Client: I want to understand the surface a small binder covers on ChsH2, specifically its C-terminal OB-fold domain-containing protein from Nevskiaceae. These are the sequences to start from.

Target, ChsH2 domain: MSEPSAPPISKRRSGQVMGGAFVSDPRCVVKGDKVIGVRCAHCRYPTSPPAPWCPACQHREQVEAEFGPGGTVWASTLVQIPVGRWAPPYAMAYIDLDDGPRVIAHLEAPAILAVGTRVNIVGGDDGDLIVRLA
Starting binder, 64 residues: GDYYVRINDPDAEAEADVDGDVVTITVTVGNKSATLIFRDDDPDEPVFLEATVDENGNIAVFLQ

The two are predicted to dock like this:
């Protein structure tokens, strides 16, 4: 049996920090087990946190919407470096909410979750979304 | 797809393990490693990741 072929991977060193200023912007607003965002009035594209215009079709009118509580793990990692107020180890995931959008969240437990795992929003913590295994 | 890992440490290595559409990226510096697992749901598009290594060799890996 031949081994599966390895995909290509490229390493690139970066001296640039790109995301720092964005952490001061409005973050997710959580009401109970839902995250608050918008849907484009034209194409219904969901966004959380809201952008100044629809990322999909550039229409400016957007309507408030709620998303959650259920979603599916799209990606997960265990973070070993302190970022902001979070002391390692802590786990994060990107979650595809059932009605959209894809959101980043902290996991209640400091362990990664497999891709495809079902989760529910349990609340917010100072602008950070918290999810747990469903 | 192609996986591009931007790393702030020249001694770090990155590798990918692909199982169907589930990809595990592992970044290693010395005897320490970190992983990120994700679904590559659009294999025609490249995936960009960033890995950060701190002064103690601890590692964090994120999607961009």
């Amino acid at each position: 049996m031949s081994e599966p072929s390895a995909p290509p991977i490229s390493k690139r060193r970066s001296g640039q920090v790109m995301g720092g200023a964005f952490v001061s912007d409005p973050r997710c607003v959580v009401k109970g087990d839902k995250v608050i965002g918008v849907r484009c009035a034209h194409c219904r594209y969901p966004t959380s946190p809201p952008a100044p215009w629809c990322p999909a079709c550039q229409h400016r009118e957007q309507v408030e919407a709620e998303f959650g509580p259920g979603g599916t793990v799209w990606a997960s990692t265990l973070v070993q470096i302190p970022v902001g107020r979070w002391a390692p180890p802590y786990a994060m995931a990107y979650i595809d909410l059932d009605d959209g959008p894809r959101v980043i969240a902290h996991l209640e437990a400091p362990a990664i979750l497999a891709v495809g795992t079902r989760v529910n929003i349990v609340g917010g913590d100072d602008g950070d979304l918290i999810v747990r295994l469903a | 797809g192609d996986y591009y890992v931007r790393i702030n440490d020249p001694d770090a290595e990155a590798e990918a393990d692909v199982d169907g559409d589930v990809v595990t990226i592992t970044v290693t510096v010395g005897n320490k490693s970190a992983t990120l697992i994700f679904r590559d749901d659009d294999p025609d598009e490249p995936v960009f990741l960033e890995a950060t290594v701190d002064e103690n060799g601890n590692i964090a890996v994120f999607l961009q």

Which part of the target does this binder cover, and how?

Consultant: It covers a mostly greasy face with an exposed strand, W74 to V79, running into the loop at Q80 and I81. Target residues V115 and Y94 lie alongside, and R102 adds a positive charge. The binder's strand 4 lies along W74 to T77 through backbone hydrogen bonds, while its strands 5 and 6 cover Q80, I81 and V79. Its D41 forms a salt bridge with R102, and its strand 1 touches target residues K11 to S14. The complexes are models and the changes in binding are scored from them; nothing here is a laboratory measurement.

Client: Take a step with two mutations: Y to L at position 4, in strand 1, and R to I at position 39, in strand 4. What happens?

Consultant: The variant is predicted to bind far more weakly, so the starting binder remains the working design. Y4 makes only marginal contact with the target's S10. R39 does more: its backbone hydrogen-bonds with W74 and its side chain rests against V115. With both mutations, the model gives no reliable placement of the binder. Isoleucine lacks arginine's charged, hydrogen-bonding end group, which may matter here, but the pair can't be separated.

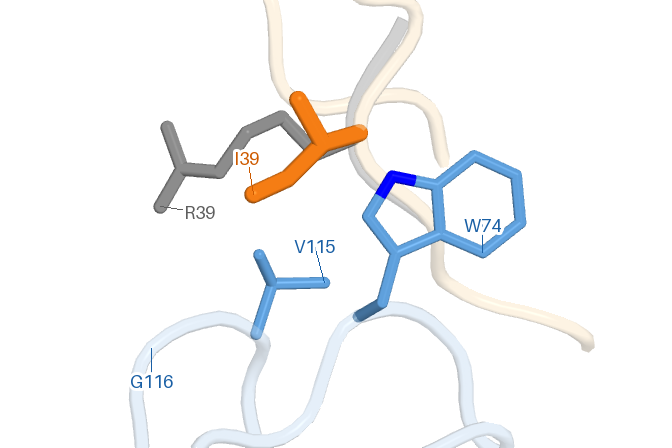
R to I at position 39, with the old side chain in gray, the new one in orange and target residues W74, V115 and G116 in blue. Dashes in these pictures mark polar contacts in a single prediction; the text follows the consensus of the predictions, so the two can differ.

Client: What about E to K at position 15, in strand 2?

Consultant: This one is predicted to bind more tightly, and K15 enters the working design. The contacts don't explain it: neither the glutamate nor the lysine holds a steady contact with the target. The binder is rich in acidic residues, so trading a negative charge for a positive one may help in a general way, but that is only a guess.

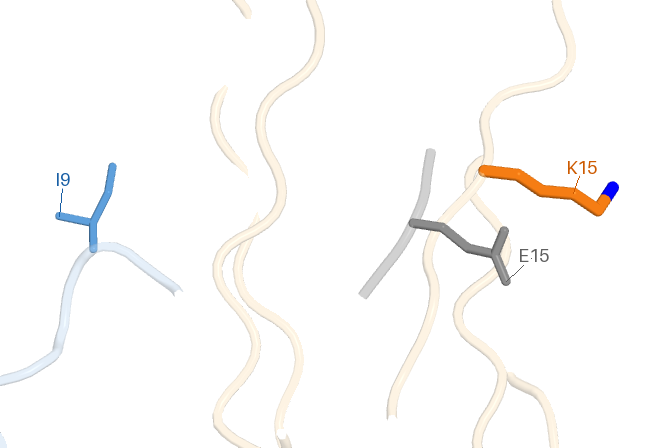
E to K at position 15, shown with target residue I9.

Client: Now A to S at position 60, in strand 6.

Consultant: The predicted binding is tighter again, so S60 is carried forward. A60 packs against the target's I81. S60 keeps that packing, and its side chain also hydrogen-bonds to the backbone of Q80 and I81. Next door, the backbone of I59 gains a hydrogen bond to Q80. The likely reason is that serine's small hydroxyl adds polar contacts without giving up the greasy one.

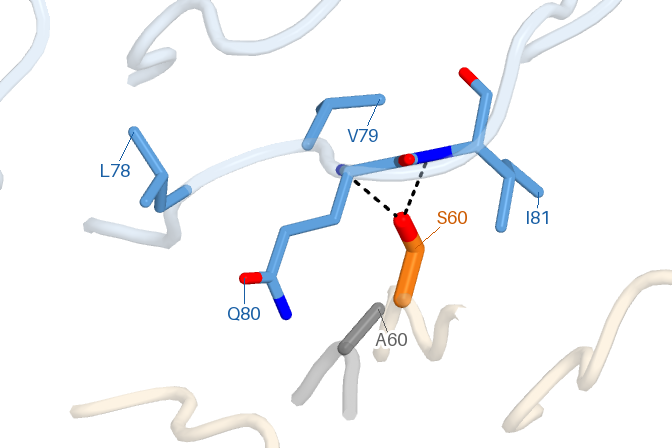
A to S at position 60, shown with target residues L78, V79, Q80 and I81.

Client: Does A to V at position 14, in strand 2, change anything?

Consultant: It is predicted to bind about as tightly as before, and the working design keeps A14. The alanine only grazes the target's I9, whereas the larger valine packs against it. That is a sensible greasy match, yet it brings no predicted gain, perhaps because the contact is a minor one.

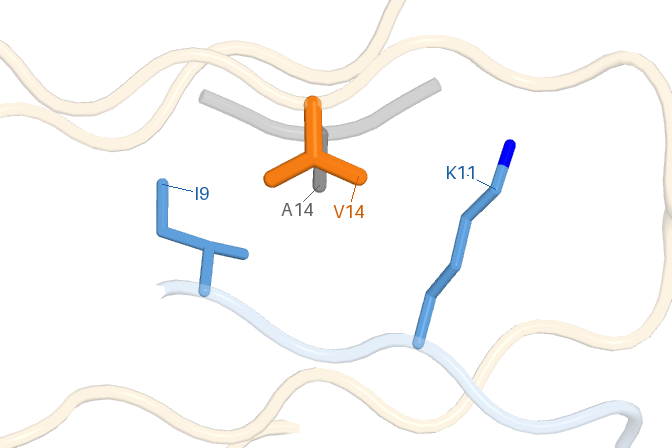
A to V at position 14, shown with target residues I9 and K11.

Client: The next pair is S to E at position 33, in strand 4, and T to I at position 52, in strand 5.

Consultant: Together they are predicted to bind more tightly, and both join the working design. Position 33 hydrogen-bonds to Q80 through its backbone, and that bond is the same with serine or glutamate. Position 52 packs against I81 both before and after. Isoleucine offers I81 a larger, greasier partner than threonine, which may contribute. The binder also shifts on the target, and nothing here shows which mutation matters more.

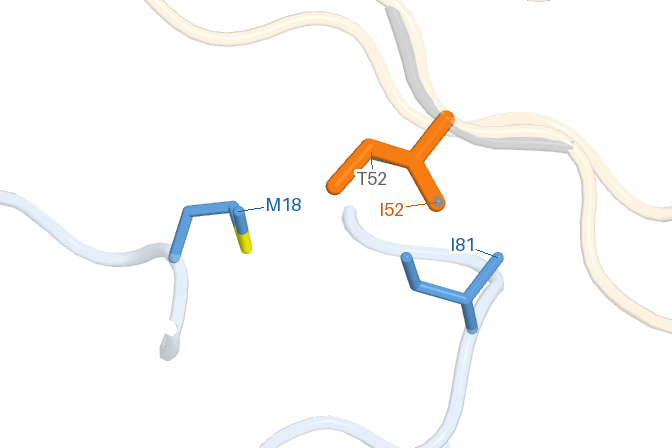
T to I at position 52, with the old binder laid onto the new pose and target residues M18 and I81 shown.

Client: And F to S at position 48, also in strand 5?

Consultant: No real change is predicted in binding strength, so F48 stays. Neither side chain has a steady contact with the target, which fits a swap of a large aromatic for a small polar residue making so little difference. The pose moves somewhat, and the binder's F62 picks up packing against the target's F22, without a predicted benefit.

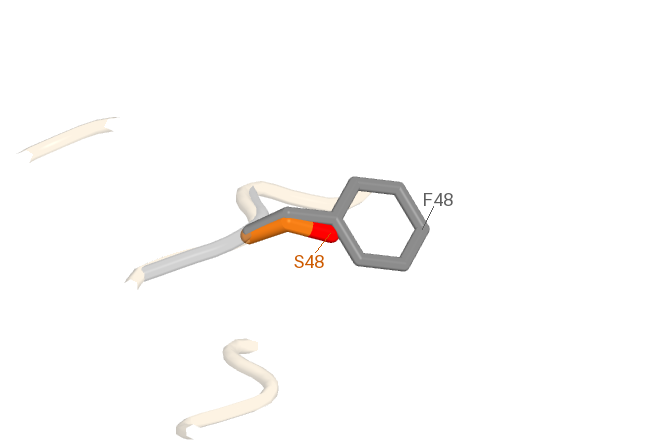
F to S at position 48, with the old binder laid onto the new pose and no target residue close enough to be drawn.

Client: Back in strand 4, consider A to S at position 34 with R to Y at position 39.

Consultant: That pair is predicted to bind far more weakly, and the working design is unchanged. A34 barely reaches Q80, while R39 has its backbone bonds to W74 and its packing on V115. In the variant, the binder's placement is no longer reliable. Tyrosine is large but, like isoleucine, lacks arginine's charged end group, so the same explanation remains possible. The mutation at position 34 still clouds the reading.

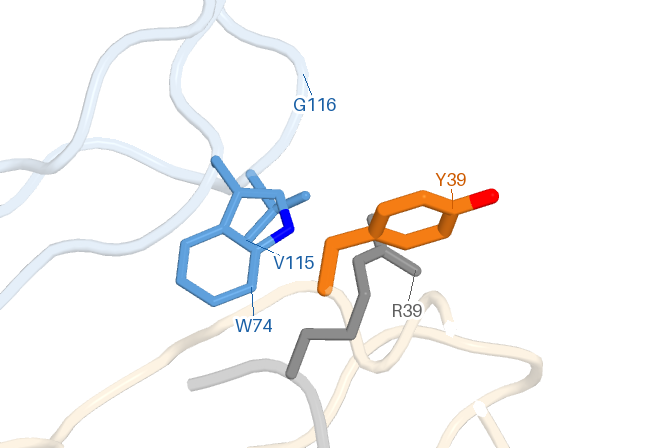
R to Y at position 39, shown with target residues W74, V115 and G116.

Client: How does D to A at position 54, in strand 5, fare?

Consultant: It comes out level in predicted binding, and D54 is retained. Aspartate and alanine both pack against I81, although the pose shifts. The simplest inference is that the negative charge at this position adds little, since removing it costs nothing noticeable.

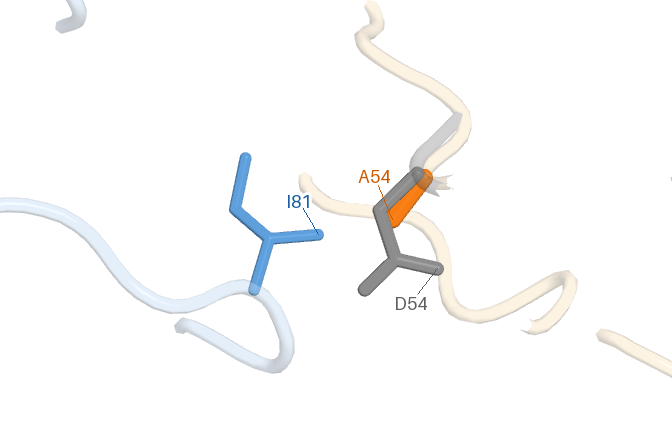
D to A at position 54, with the old binder laid onto the new pose and target residue I81 shown.

Client: What does I to E do at position 59, in strand 6?

Consultant: It is predicted to bind far more weakly, so I59 stays. This is a single mutation, so the loss belongs to it. I59 hydrogen-bonds to Q80 through its backbone, a bond that glutamate could in principle also make, so the listed contact doesn't fully explain the result. Putting a charge where a greasy side chain sat is the plausible cause. The model no longer places the binder reliably.

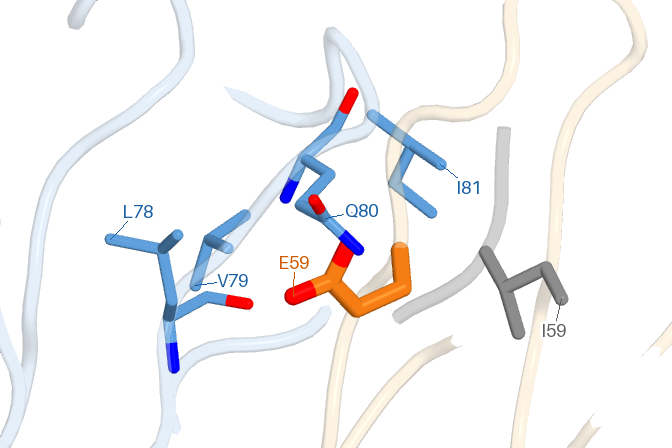
I to E at position 59, with the variant laid onto the earlier design's pose and target residues L78, V79, Q80 and I81 shown.

Client: Suppose E goes to S at position 33 and S goes to A at position 60, both at once.

Consultant: The double variant is predicted to bind more weakly, and the working design keeps E33 and S60. S33 retains the backbone bond to Q80. A60 still packs on I81 but loses the side-chain hydrogen bonds to the backbone of Q80 and I81. The pose shifts too: I59 loses its bond to Q80, F62 loses its packing on I81, and the binder's R6 comes near the target's R12, like charge facing like. The missing hydroxyl is a likely contributor, in line with the earlier A to S step, but the share due to position 33 remains unknown.

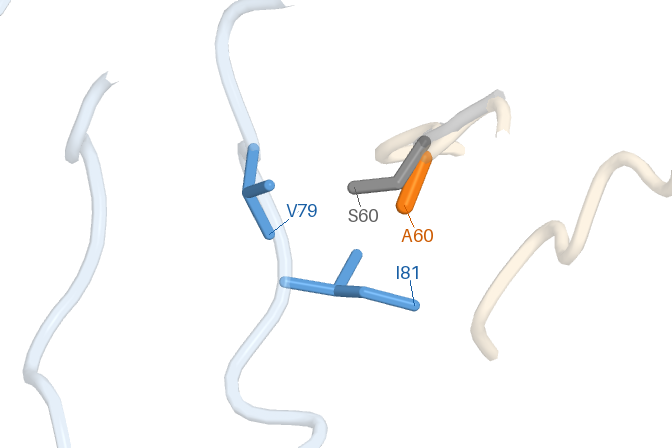
S to A at position 60, with the old binder laid onto the new pose and target residues V79 and I81 shown.

Client: Would a closer substitute work at position 39? Take R to K there, with A to H at position 34.

Consultant: The prediction is again far weaker binding, and neither mutation is kept. Lysine preserves the positive charge, yet the model still loses a reliable placement for the binder. Charge alone therefore doesn't seem to be enough, and arginine's broader end group, with its extra hydrogen-bonding capacity, may be what counts. Histidine at position 34 is a second change, so it could share the blame.

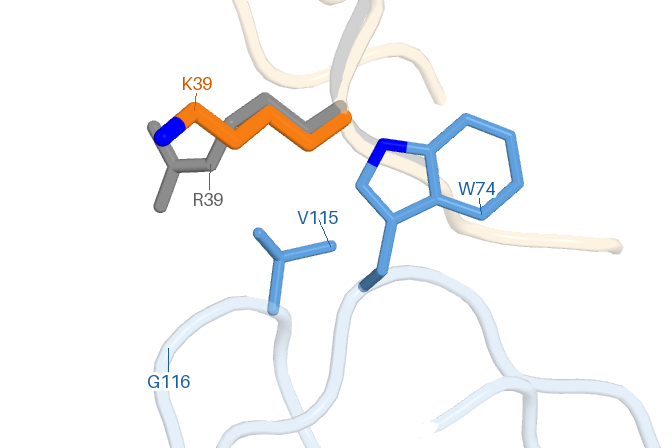
R to K at position 39, with the variant laid onto the earlier design's pose and target residues W74, V115 and G116 shown.

Client: And F to M at position 48?

Consultant: Predicted binding is essentially unchanged, so the phenylalanine remains. Methionine, like phenylalanine and serine, has no steady contact with the target here. The pose shifts a little, but the position seems to sit outside the working part of the interface.

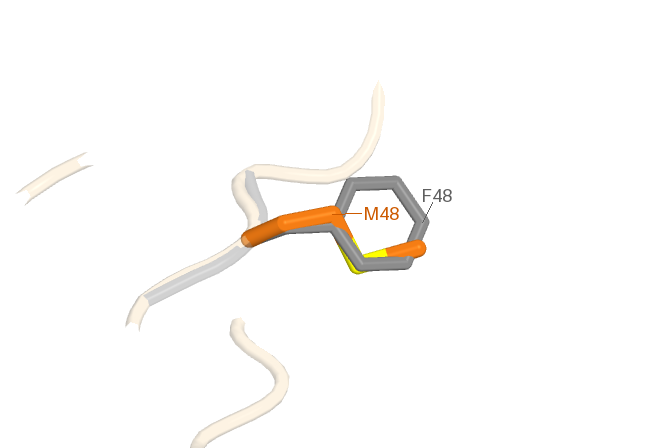
F to M at position 48, with the old binder laid onto the new pose and no target residue close enough to be drawn.

Client: What about a small change, E to D at position 50, in strand 5?

Consultant: It is predicted to bind about equally well, and E50 stays. The glutamate has no steady target contact, and the aspartate only brushes V17 and G19. As the pose shifts, strand 1 gains contacts: Y4 packs on S10, V5 pairs with S10 through the backbone, and I7 packs on K11. These additions bring no predicted gain, and the contacts don't show why.

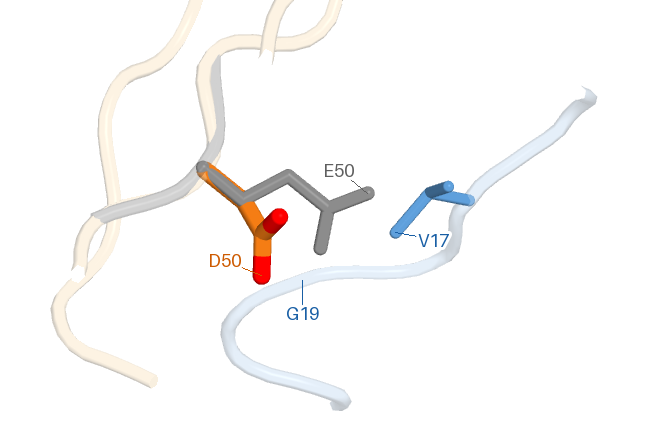
E to D at position 50, with the old binder laid onto the new pose and target residues V17 and G19 shown.

Client: Now two mutations in strand 4: T to E at position 35 and F to Y at position 38.

Consultant: The pair is predicted to bind neither more tightly nor more weakly, so T35 and F38 are kept. E35 preserves the backbone bond to T77 and adds packing on I112, while Y38 packs on A75 just as F38 does. I37 also reaches I112 and A114. Against that, the binder's D41 comes close to the target's D96, and this meeting of negative charges may offset the gains.

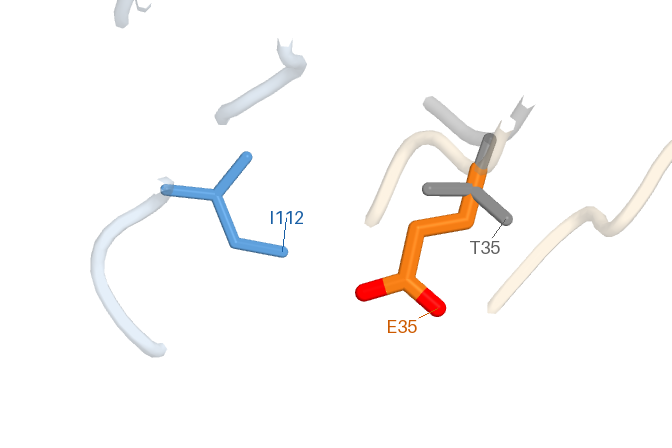
T to E at position 35, shown with target residue I112.

Client: What if F becomes E at position 62, in strand 6?

Consultant: It is predicted to bind far more weakly, and F62 stays in the working design. F62 packs against V79 and I81, a greasy patch. Glutamate brings a charge and no aromatic ring, which probably suits that patch badly. The binder's modelled placement becomes unreliable, and with only one mutation the loss is clearly tied to this position.

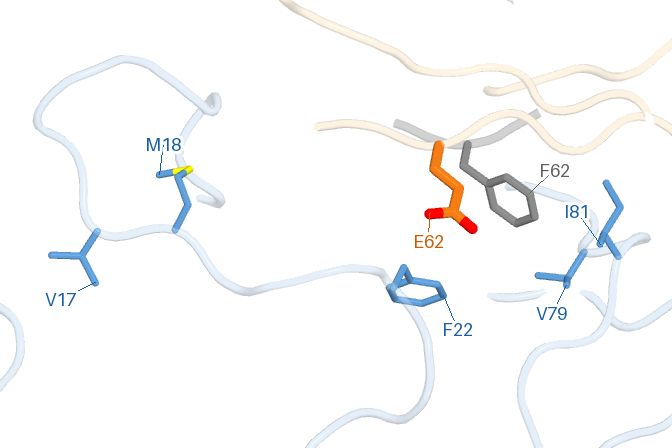
F to E at position 62, shown with target residues V17, M18, F22, V79 and I81.

Client: And N to S at position 58, at the start of strand 6?

Consultant: Predicted binding stays level, and N58 is retained. Both residues pack on Q80, with a modest shift in pose. Both are also small and polar, which may be why the exchange matters so little.

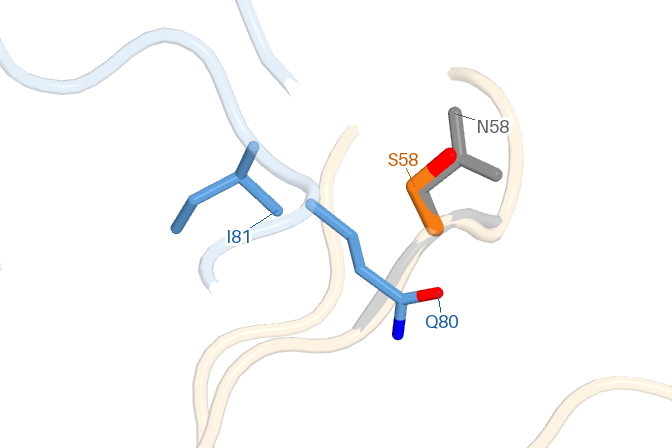
N to S at position 58, with the old binder laid onto the new pose and target residues Q80 and I81 shown.

Client: Which design is the best overall, then?

Consultant: It is the working design that carries E to K at position 15, A to S at position 60, S to E at position 33 and T to I at position 52. It is predicted to bind far more tightly than the starting binder.

Best design: GDYYVRINDPDAEAKADVDGDVVTITVTVGNKEATLIFRDDDPDEPVFLEAIVDENGNISVFLQ

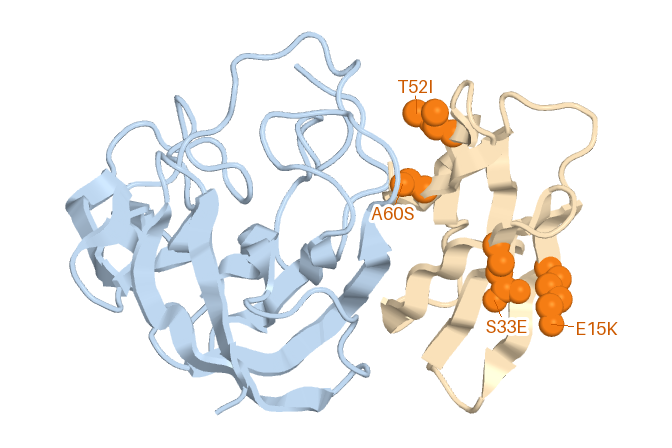
The whole final complex, with the target in pale blue, the binder in pale orange and the side chains that differ from the start as orange spheres.

Client: So what does this target want from a binder?

Consultant: The predictions favor a strand laid along W74 to T77, held by backbone hydrogen bonds from T35, I37 and R39. Keep arginine at position 39: isoleucine, tyrosine and lysine all do far worse there, though each comes with a second mutation. At V79 and I81, the predictions favor a large greasy side chain at position 62 and warn against glutamate. Position 59 also rejects glutamate and is best left as isoleucine.

Beside Q80 and I81, a small hydroxyl at position 60 looks best, since serine can bond to the target's backbone and still pack. Isoleucine at position 52 is a reasonable partner for I81, but its benefit is not separated from that of E33. Lysine at position 15 is favored without a contact to explain it. D41, which bonds to W74 and pairs with R102, is worth keeping on charge grounds, although no step tests it.

Positions 14, 48, 50, 54 and 58 tolerate the changes tried, so they offer freedom rather than obvious gains. Positions 35 and 38 tolerate their joint change. Above all, avoid placing a charge where strand 6 needs a greasy side chain, and don't assume that an extra contact means tighter predicted binding.